# Side-chain replacements in a minibinder for phage protein GP20

The target, phage minor structural protein GP20 from Pediococcus acidilactici, or possibly one domain of it: MERSKLTDIGLNEEQINQVMKLYNADIDPIKVELNDVKTENASLQSKVEDRDSQIDSLSKEAGNSQKLNQKIADLQNEIKQHDEDAKNQLHEAQRDNAIELALRDANVRDSKAVLPFLDKDTIKLEDGKLKGINEQIETIKADHDYLFNLDEPAQPSGPSSHPTVGGDRTGGSNDVATPSQEAADLNKFRII

The starting design, an 88-residue minibinder: SEKIAEAKMYQARIQHLFDEIDSLIAKIRALFKALKEVEKAIAESPSEDLKEAAKDIQEEIMELFDELEKTIKELADEKAKLMAVLNN

Here is the predicted structure of the unmutated complex.
Amino acid sequence: MERSKLTDIGLNEEQINQVMKLYNADIDPIKVELNDVKTENASLQSKVEDRDSQIDSLSKEAGNSQKLNQKIADLQNEIKQHDEDAKNQLHEAQRDNAIELALRDANVRDSKAVLPFLDKDTIKLEDGKLKGINEQIETIKADHDYLFNLDEPAQPSGPSSHPTVGGDRTGGSNDVATPSQEAADLNKFRII
Amino acid sequence: SEKIAEAKMYQARIQHLFDEIDSLIAKIRALFKALKEVEKAIAESPSEDLKEAAKDIQEEIMELFDELEKTIKELADEKAKLMAVLNN
Repeated sequence: MERSKLTDIGLNEEQINQVMKLYNADIDPIKVELNDVKTENASLQSKVEDRDSQIDSLSKEAGNSQKLNQKIADLQNEIKQHDEDAKNQLHEAQRDNAIELALRDANVRDSKAVLPFLDKDTIKLEDGKLKGINEQIETIKADHDYLFNLDEPAQPSGPSSHPTVGGDRTGGSNDVATPSQEAADLNKFRII
Repeated sequence: SEKIAEAKMYQARIQHLFDEIDSLIAKIRALFKALKEVEKAIAESPSEDLKEAAKDIQEEIMELFDELEKTIKELADEKAKLMAVLNN
């Protein structure tokens, strides 16, 4: 939470200090709980590695039994398939979240109403950037403008030549863990 | 904070499933040991009783692998639930 945003509302220094104190009191327990989740994720990742290692060692202990070695190989392939499925599900969830944010940035009234017009199969999330969505949004906006909040700037009274320099436009999620930062930290977690 | 509490619940379920996996693997190792001792005994002095015991141990190992496979599938399902919470 930034002090400048509180100043913009008209709070004085004493009021800002009181708001910051109450905000930190609410956030600090959440930070502790988030760290607990993060620590447990690391412990569970270590157990994934232990499981994979133990199953691999069982194949060495099975000897020449073709039936046992085939069963172990089938199990290892199933684990690999589960890992691939989880990876794909996570990637699709990340892409879907990015699509929703892009729709909100394009002033969509209800993202659920626009989803049937999107071709998700051609939209890809690469390096944190959506590929292929801007063109589809422009097409949908042209054909279905009722799905968008097309608020115009203030009525033109002439060219507005002095847009406010965005000196306070920075991301408002600075020193406090945000939901997207929490998701990013936890997305490194991979359980079989 | 409800989201964090739900994530903790799924993590606890996942931890329990890992404990079951560890238990199943320990049982399989013990049966591998027993099977090797029976196979050694067969190599020294073949008997139908020892061959039947080896077959019985192999069947129990296969049943434990089926339980392990089922538990690993449950673990994958709980992982999916945890990921759903973390991405909402």

The site was a long helical surface of the target, running from about Glu33 to Asn97, together with a segment of its tail ending in Ile191 and Ile192. The binder's first helix lay along the stretch from Glu33 to Leu68, and its second continued from Lys67 toward Asn97.

Nothing here was measured: all structures and binding effects are computational predictions. Each design was made from, and compared with, the best one so far, called the parent.

## Around the target's Leu44 and Leu75

Methionine in place of the binder's Ile14 was favored by the calculation, and this design became the parent. Both side chains rested against the target's Leu44, so the contacts alone did not explain the gain. Methionine is longer and more flexible than the branched isoleucine, and may have fitted this nonpolar patch more easily.

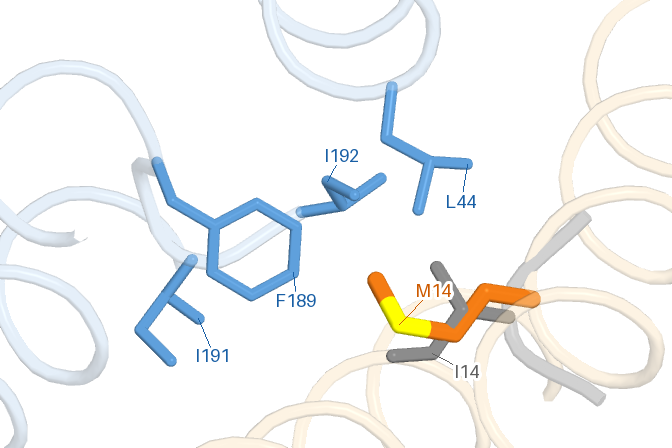
Methionine in place of Ile14 near the target's Leu44, Phe189, Ile191 and Ile192, with the old side chain gray, the new one orange and target residues blue. Only one of the repeated predictions is pictured each time, with dashes for its possible hydrogen bonds; the text goes by what most predictions agree on, which may be fewer bonds.

The calculation strongly disfavored tryptophan in place of the binder's Phe18 together with isoleucine in place of Lys79. Phe18 had nestled among the target's Leu44, Lys47 and Val48, while Lys79 had no consistent partner. The new design could not be placed reliably on the target. The larger ring may not have fitted, but the replacements were not tested separately.

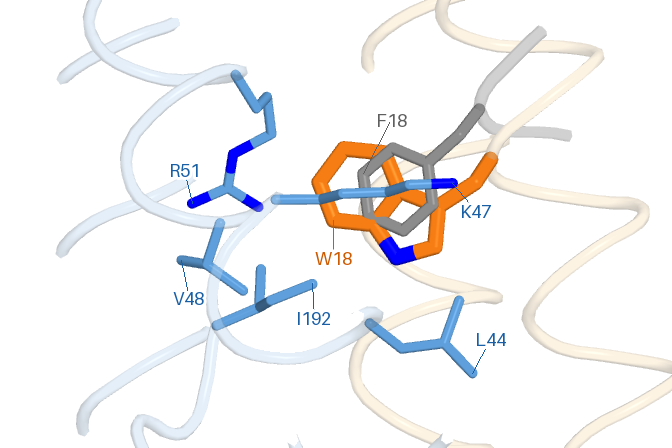
Tryptophan in place of Phe18, with the target's Leu44, Lys47, Val48 and Arg51.

Leucine in place of the binder's Ile72 made no appreciable difference, and the parent stayed. The side chain kept the target's Leu75 and Ile79 and traded Arg51 for Ile55, while some first-helix contacts lapsed. Either hydrophobic isomer apparently suited this spot.

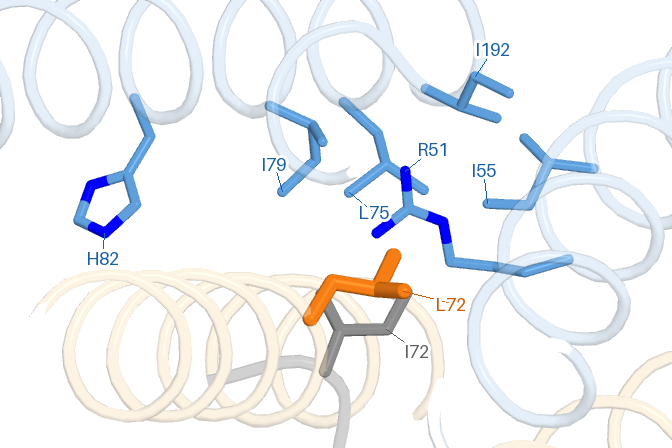
Leucine in place of Ile72, with the target's Arg51, Ile55, Leu75 and Ile79.

## The ends and flanks of the binding face

A design with isoleucine in place of the binder's Lys8 and serine in place of Ala76 was neither favored nor disfavored. Ile8 still touched the target's Val37 but could not form lysine's salt bridge to Asp36. Ser76 met the target's His82, as alanine had. The bridge appeared dispensable, as solvent-exposed ion pairs often are.

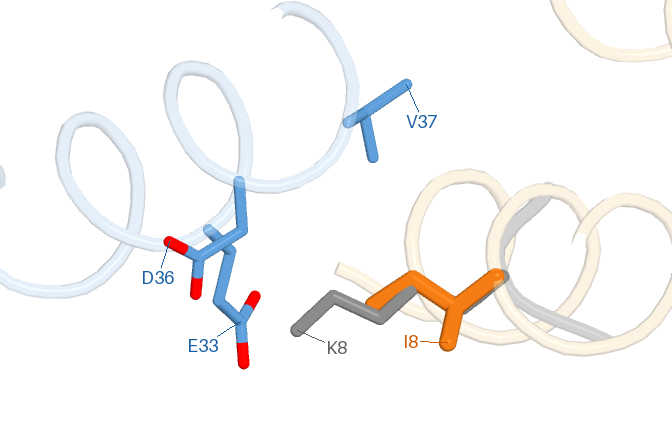
Isoleucine in place of Lys8, beside the target's Glu33, Asp36 and Val37.

The calculation was also indifferent to aspartate in place of the binder's Asn87. A hydrogen bond from this residue's backbone to the target's Asn97 gave way to contact with Leu90. Helix ends often fray, which may explain the tolerance.

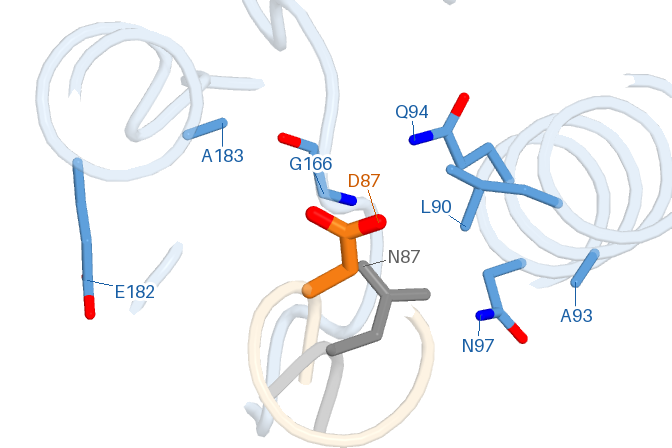
Aspartate in place of Asn87, near the target's Leu90, Ala93 and Asn97.

Methionine in place of the binder's Ile4, combined with tryptophan in place of Phe65, was heavily disfavored, and no dependable binding arrangement emerged. Ile4 had lain against the target's Glu33, whereas Phe65 had sat among Leu58, Lys71 and Ile72. Crowding by the larger ring is a plausible cause, although Met4 cannot be excluded.

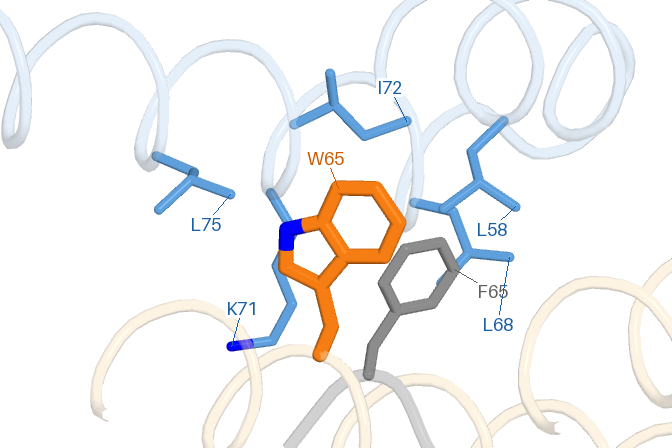
Tryptophan in place of Phe65, with the target's Leu58, Leu68, Lys71 and Ile72.

Tryptophan in place of the binder's Gln15, with asparagine in place of Glu69, came out level with the parent. Gln15 had hydrogen-bonded to the target's Lys47; tryptophan bonded to Glu40 instead and spread over Ser43, Leu44 and Lys47. Asn69 stayed against the target's Leu75, losing both a salt bridge to Lys71 and an unfavorable closeness to Glu78. Gains and losses may have canceled, and the pair was not kept.

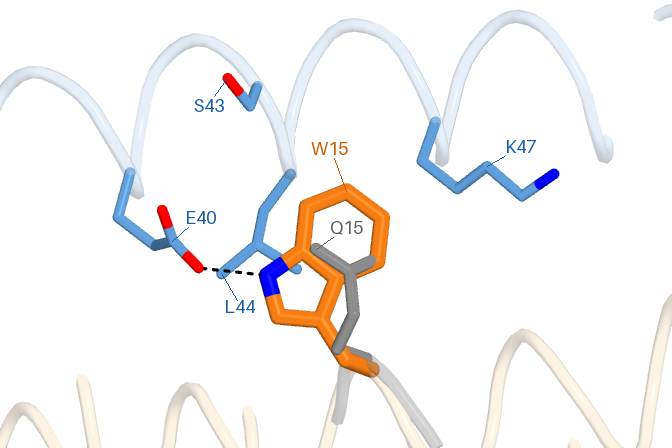
Tryptophan in place of Gln15, along the target's Glu40, Ser43, Leu44 and Lys47.

## The target's tail and the surface from Leu58 to Leu90

The calculation favored arginine in place of the binder's Lys79. Lysine had found no lasting partner, but arginine formed a salt bridge with the target's Asp83, hydrogen-bonded to the backbone of His82 and lay against Ala86. The charge was unchanged, so the benefit probably came from arginine's longer reach and its guanidinium group, which can donate hydrogen bonds in several directions. Nearby, the binder also gained contacts with the target's Gln89 and Ala93. This design became the parent, carrying Met14 and Arg79.

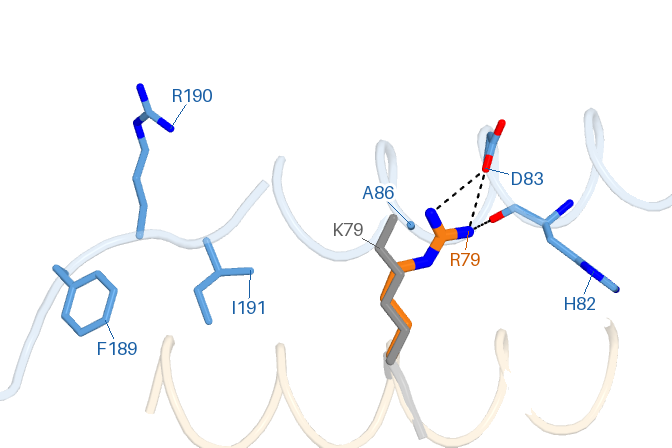
Arginine in place of Lys79, with the target's His82, Asp83, Ala86 and Ile191.

Lysine in place of the binder's Met14 was disfavored. It retained the target's Leu44 and even reached Ile192, hydrogen-bonding to its backbone, but the binder's Gln11 lost its bond to the target's Asn41. Taken with isoleucine and methionine, the result suggested that this position preferred a nonpolar side chain: the new bond may not have repaid the cost of drawing a charge out of water.

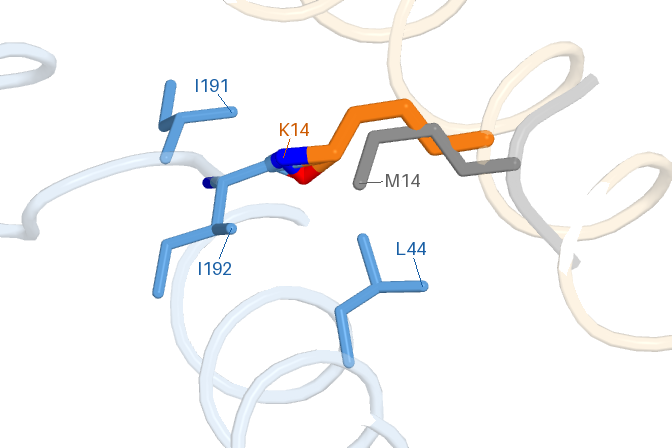
Lysine in place of Met14, near the target's Leu44, Ile191 and Ile192.

Threonine in place of the binder's Arg29 and isoleucine in place of Met62 were together disfavored by the calculation. Arg29 had hydrogen-bonded to the target's Ser57 and paired with Glu61, whereas the short threonine only grazed Leu58. Ile62 kept the target's Lys67 and Leu68 but lost Lys71, which also ceased to pair with the binder's Glu69. Both side chains had less reach, and either could have been responsible.

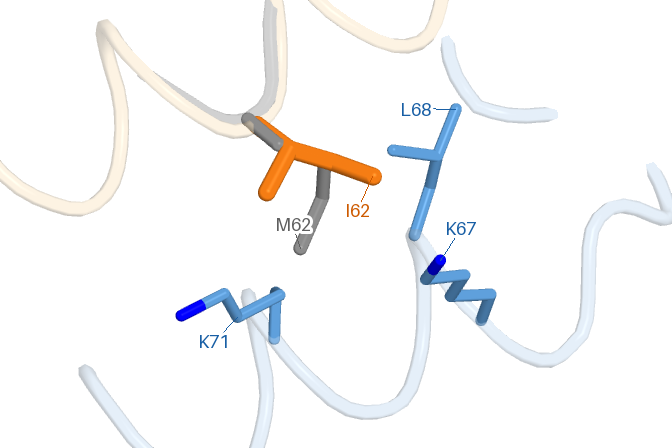
Isoleucine in place of Met62, beside the target's Lys67, Leu68 and Lys71.

Phenylalanine in place of the binder's Leu75 was strongly disfavored, leaving the position of the binder uncertain. The leucine had only brushed the target's Arg51, so lost contacts explained little. Perhaps the rigid ring lacked room, either against the target or between the binder's own helices.

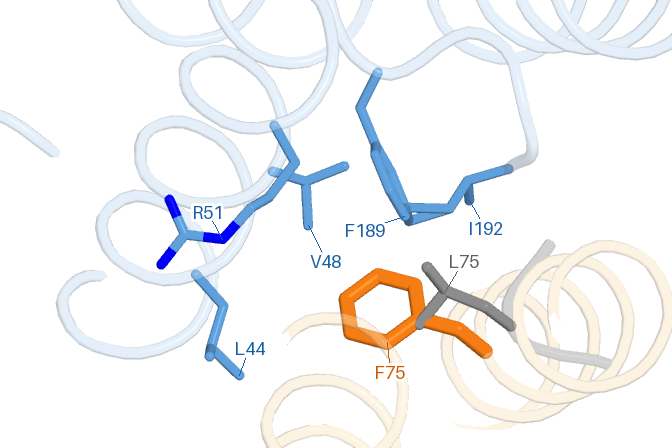
Phenylalanine in place of the binder's Leu75, with the target's Leu44, Val48, Arg51, Phe189 and Ile192.

A design with glycine in place of the binder's Met83 and glutamate in place of Asn88 was disfavored by a wide margin. Methionine had covered the target's Ala86, Gln89 and Leu90, while glycine scarcely reached Gln89. Asn88 had only skimmed the target's Lys188, and glutamate found no regular partner. Glycine removes nonpolar surface and tends to destabilize helices, making it the likelier cause, though it was not tested alone.

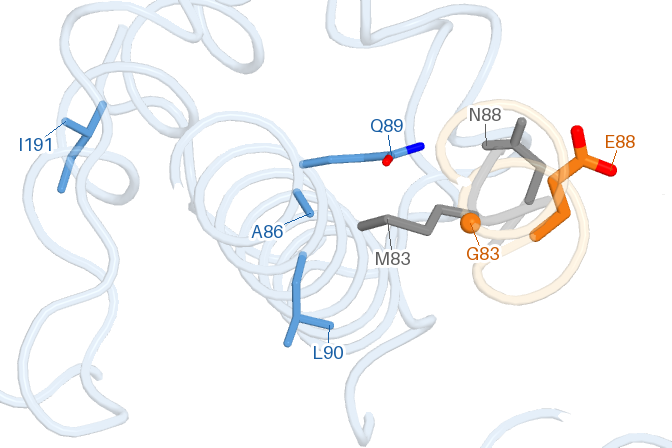
Glycine in place of Met83 and glutamate in place of Asn88, with the target's Ala86, Gln89, Leu90 and Ile191.

With methionine in place of the binder's Leu68, the calculation showed no preference, and the parent was retained. Both side chains leaned on the target's Leu75, which seemed to accept either nonpolar partner.

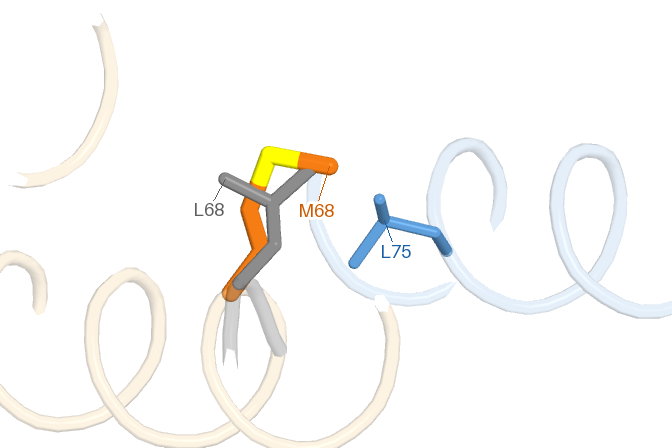
Methionine in place of the binder's Leu68, against the target's Leu75.

## The Gln54 region and the outer contacts

Glutamine in place of the binder's Asp22, together with isoleucine in place of Met83, was favored by the calculation. Gln22 kept the hydrogen bond to the target's Gln54 while shedding a negative charge. Ile83 kept the target's Ala86 and Gln89 and exchanged Leu90 for Ile192, perhaps helping to hold the tail against the helical surface. Neither replacement could be credited separately, and both joined Met14 and Arg79 in the new parent.

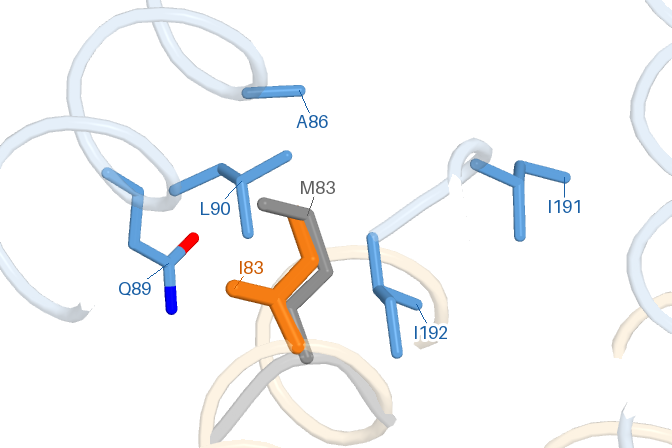
Isoleucine in place of Met83, among the target's Ala86, Gln89, Leu90, Ile191 and Ile192.

Arginine in place of the binder's Lys73 left the predicted binding essentially unchanged and was not carried forward. Lysine had made only glancing contact with the target's Glu78 and His82, whereas arginine formed a salt bridge with Glu78. Unlike at position 79, the new pairing brought no clear benefit, possibly because water competed for it.

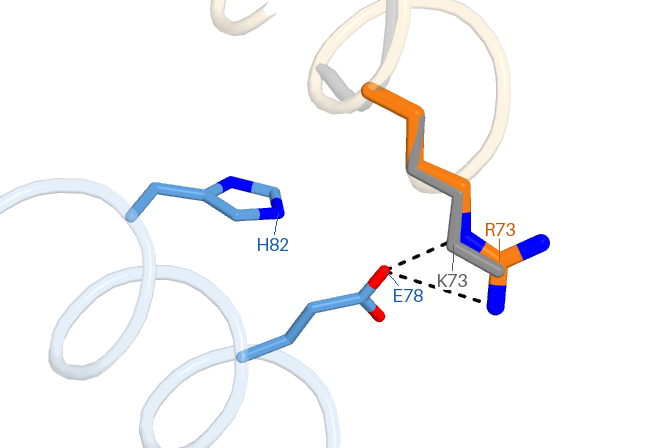
Arginine in place of Lys73, near the target's Glu78 and His82.

The calculation sharply disfavored histidine in place of the binder's Ile25. Isoleucine had fitted against the target's Gln54 and Leu58. With histidine the binder moved, and the ring hydrogen-bonded to the target's Asp52 and touched Ile55. The binder's Gln22 and Arg29 lost their hydrogen bonds to the target's Gln54 and Ser57. A polar ring seemed to suit the original spot so poorly that neighboring contacts were displaced too.

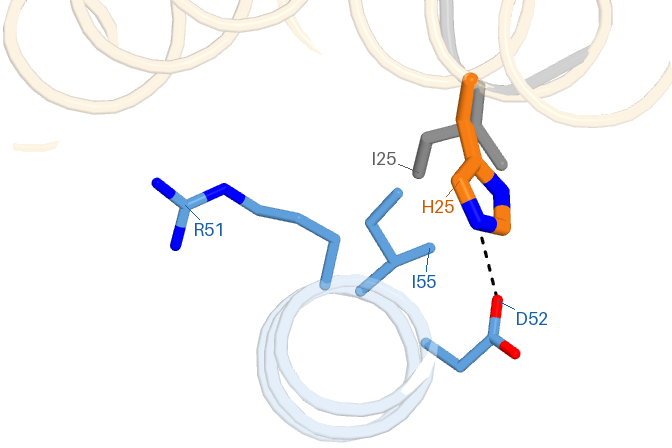
Histidine in place of Ile25, with the old binder laid onto the new pose beside the target's Arg51, Asp52 and Ile55.

Arginine in place of the binder's Lys8 was neither favored nor disfavored, so lysine remained. In this parent lysine touched only the target's Val37; arginine kept that contact and restored the salt bridge to Asp36. As the Ile8 design had suggested, the bridge appeared to matter little.

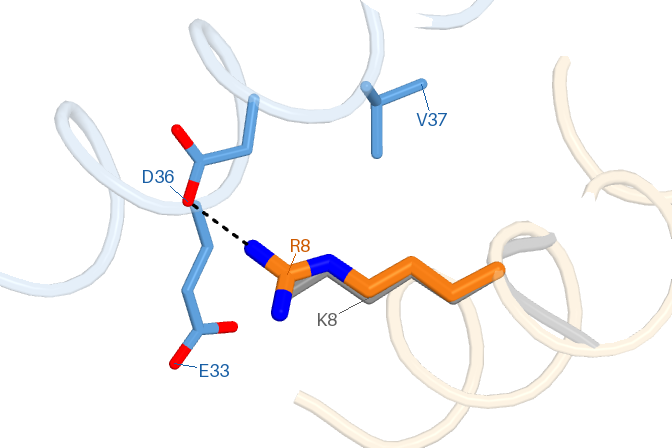
Arginine in place of Lys8, beside the target's Glu33, Asp36 and Val37.

Phenylalanine in place of the binder's Lys73, with threonine in place of Ile83, was disfavored. Phe73 settled against the target's Glu78 and His82, but Thr83 gave up Ala86, Gln89 and Ile192 for Leu90. The binder's Glu69 also lost its salt bridge to the target's Lys71. A smaller, more polar residue at 83 could account for the decline, consistent with the glycine design, but Phe73 may have contributed.

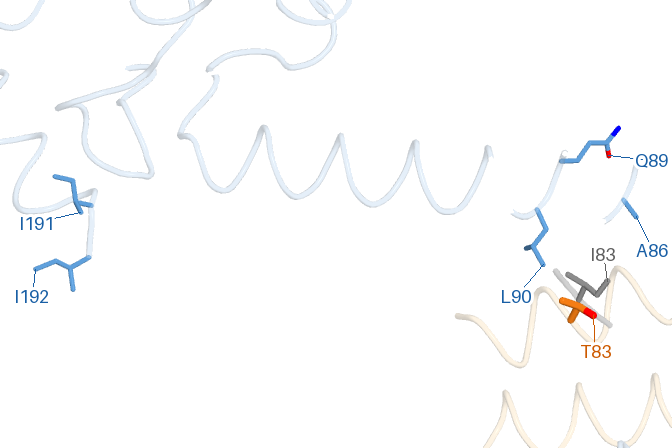
Threonine in place of Ile83, with the target's Ala86, Gln89, Leu90, Ile191 and Ile192.

## The whole interface

The best design carried Met14, Gln22, Arg79 and Ile83. The calculation favored it strongly over the starting design and modeled its interface with confidence.

Its sequence: SEKIAEAKMYQARMQHLFDEIQSLIAKIRALFKALKEVEKAIAESPSEDLKEAAKDIQEEIMELFDELEKTIKELADERAKLIAVLNN

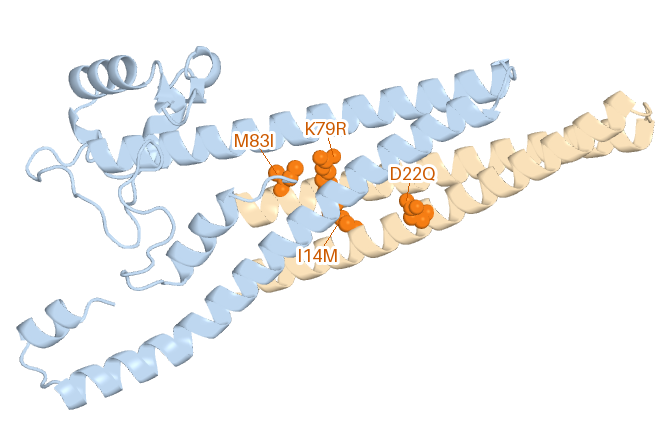
The final complex, with the target pale blue, the binder pale orange and the side chains that differ from the start as orange spheres.

For this target, the predictions favor a long nonpolar stripe on the binder, bordered by polar side chains with enough reach. On the first helix, that means methionine at 14 against the target's Leu44 and Ile191, phenylalanine at 18 by Val48, and isoleucine at 25 by Leu58. On the second, it means phenylalanine at 65, aliphatic residues at 68 and 72 against the target's Leu75, leucine at 75, and a sizable hydrophobic residue such as isoleucine at 83.

Among polar residues, the clearest predicted benefit came from the binder's Arg79 facing the target's Asp83. The binder's Gln22 and Arg29, bonding to the target's Gln54 and Glu61, also belong to the favored pattern, though neither was tested alone. Added salt bridges from binder positions 8 and 73 made little difference.

The predictions argue against lysine at binder position 14, histidine at 25 and phenylalanine at 75. With less certainty, because these replacements came in pairs, they also argue against tryptophan at 18 or 65, shorter side chains at 29 and 62, and glycine or threonine at 83.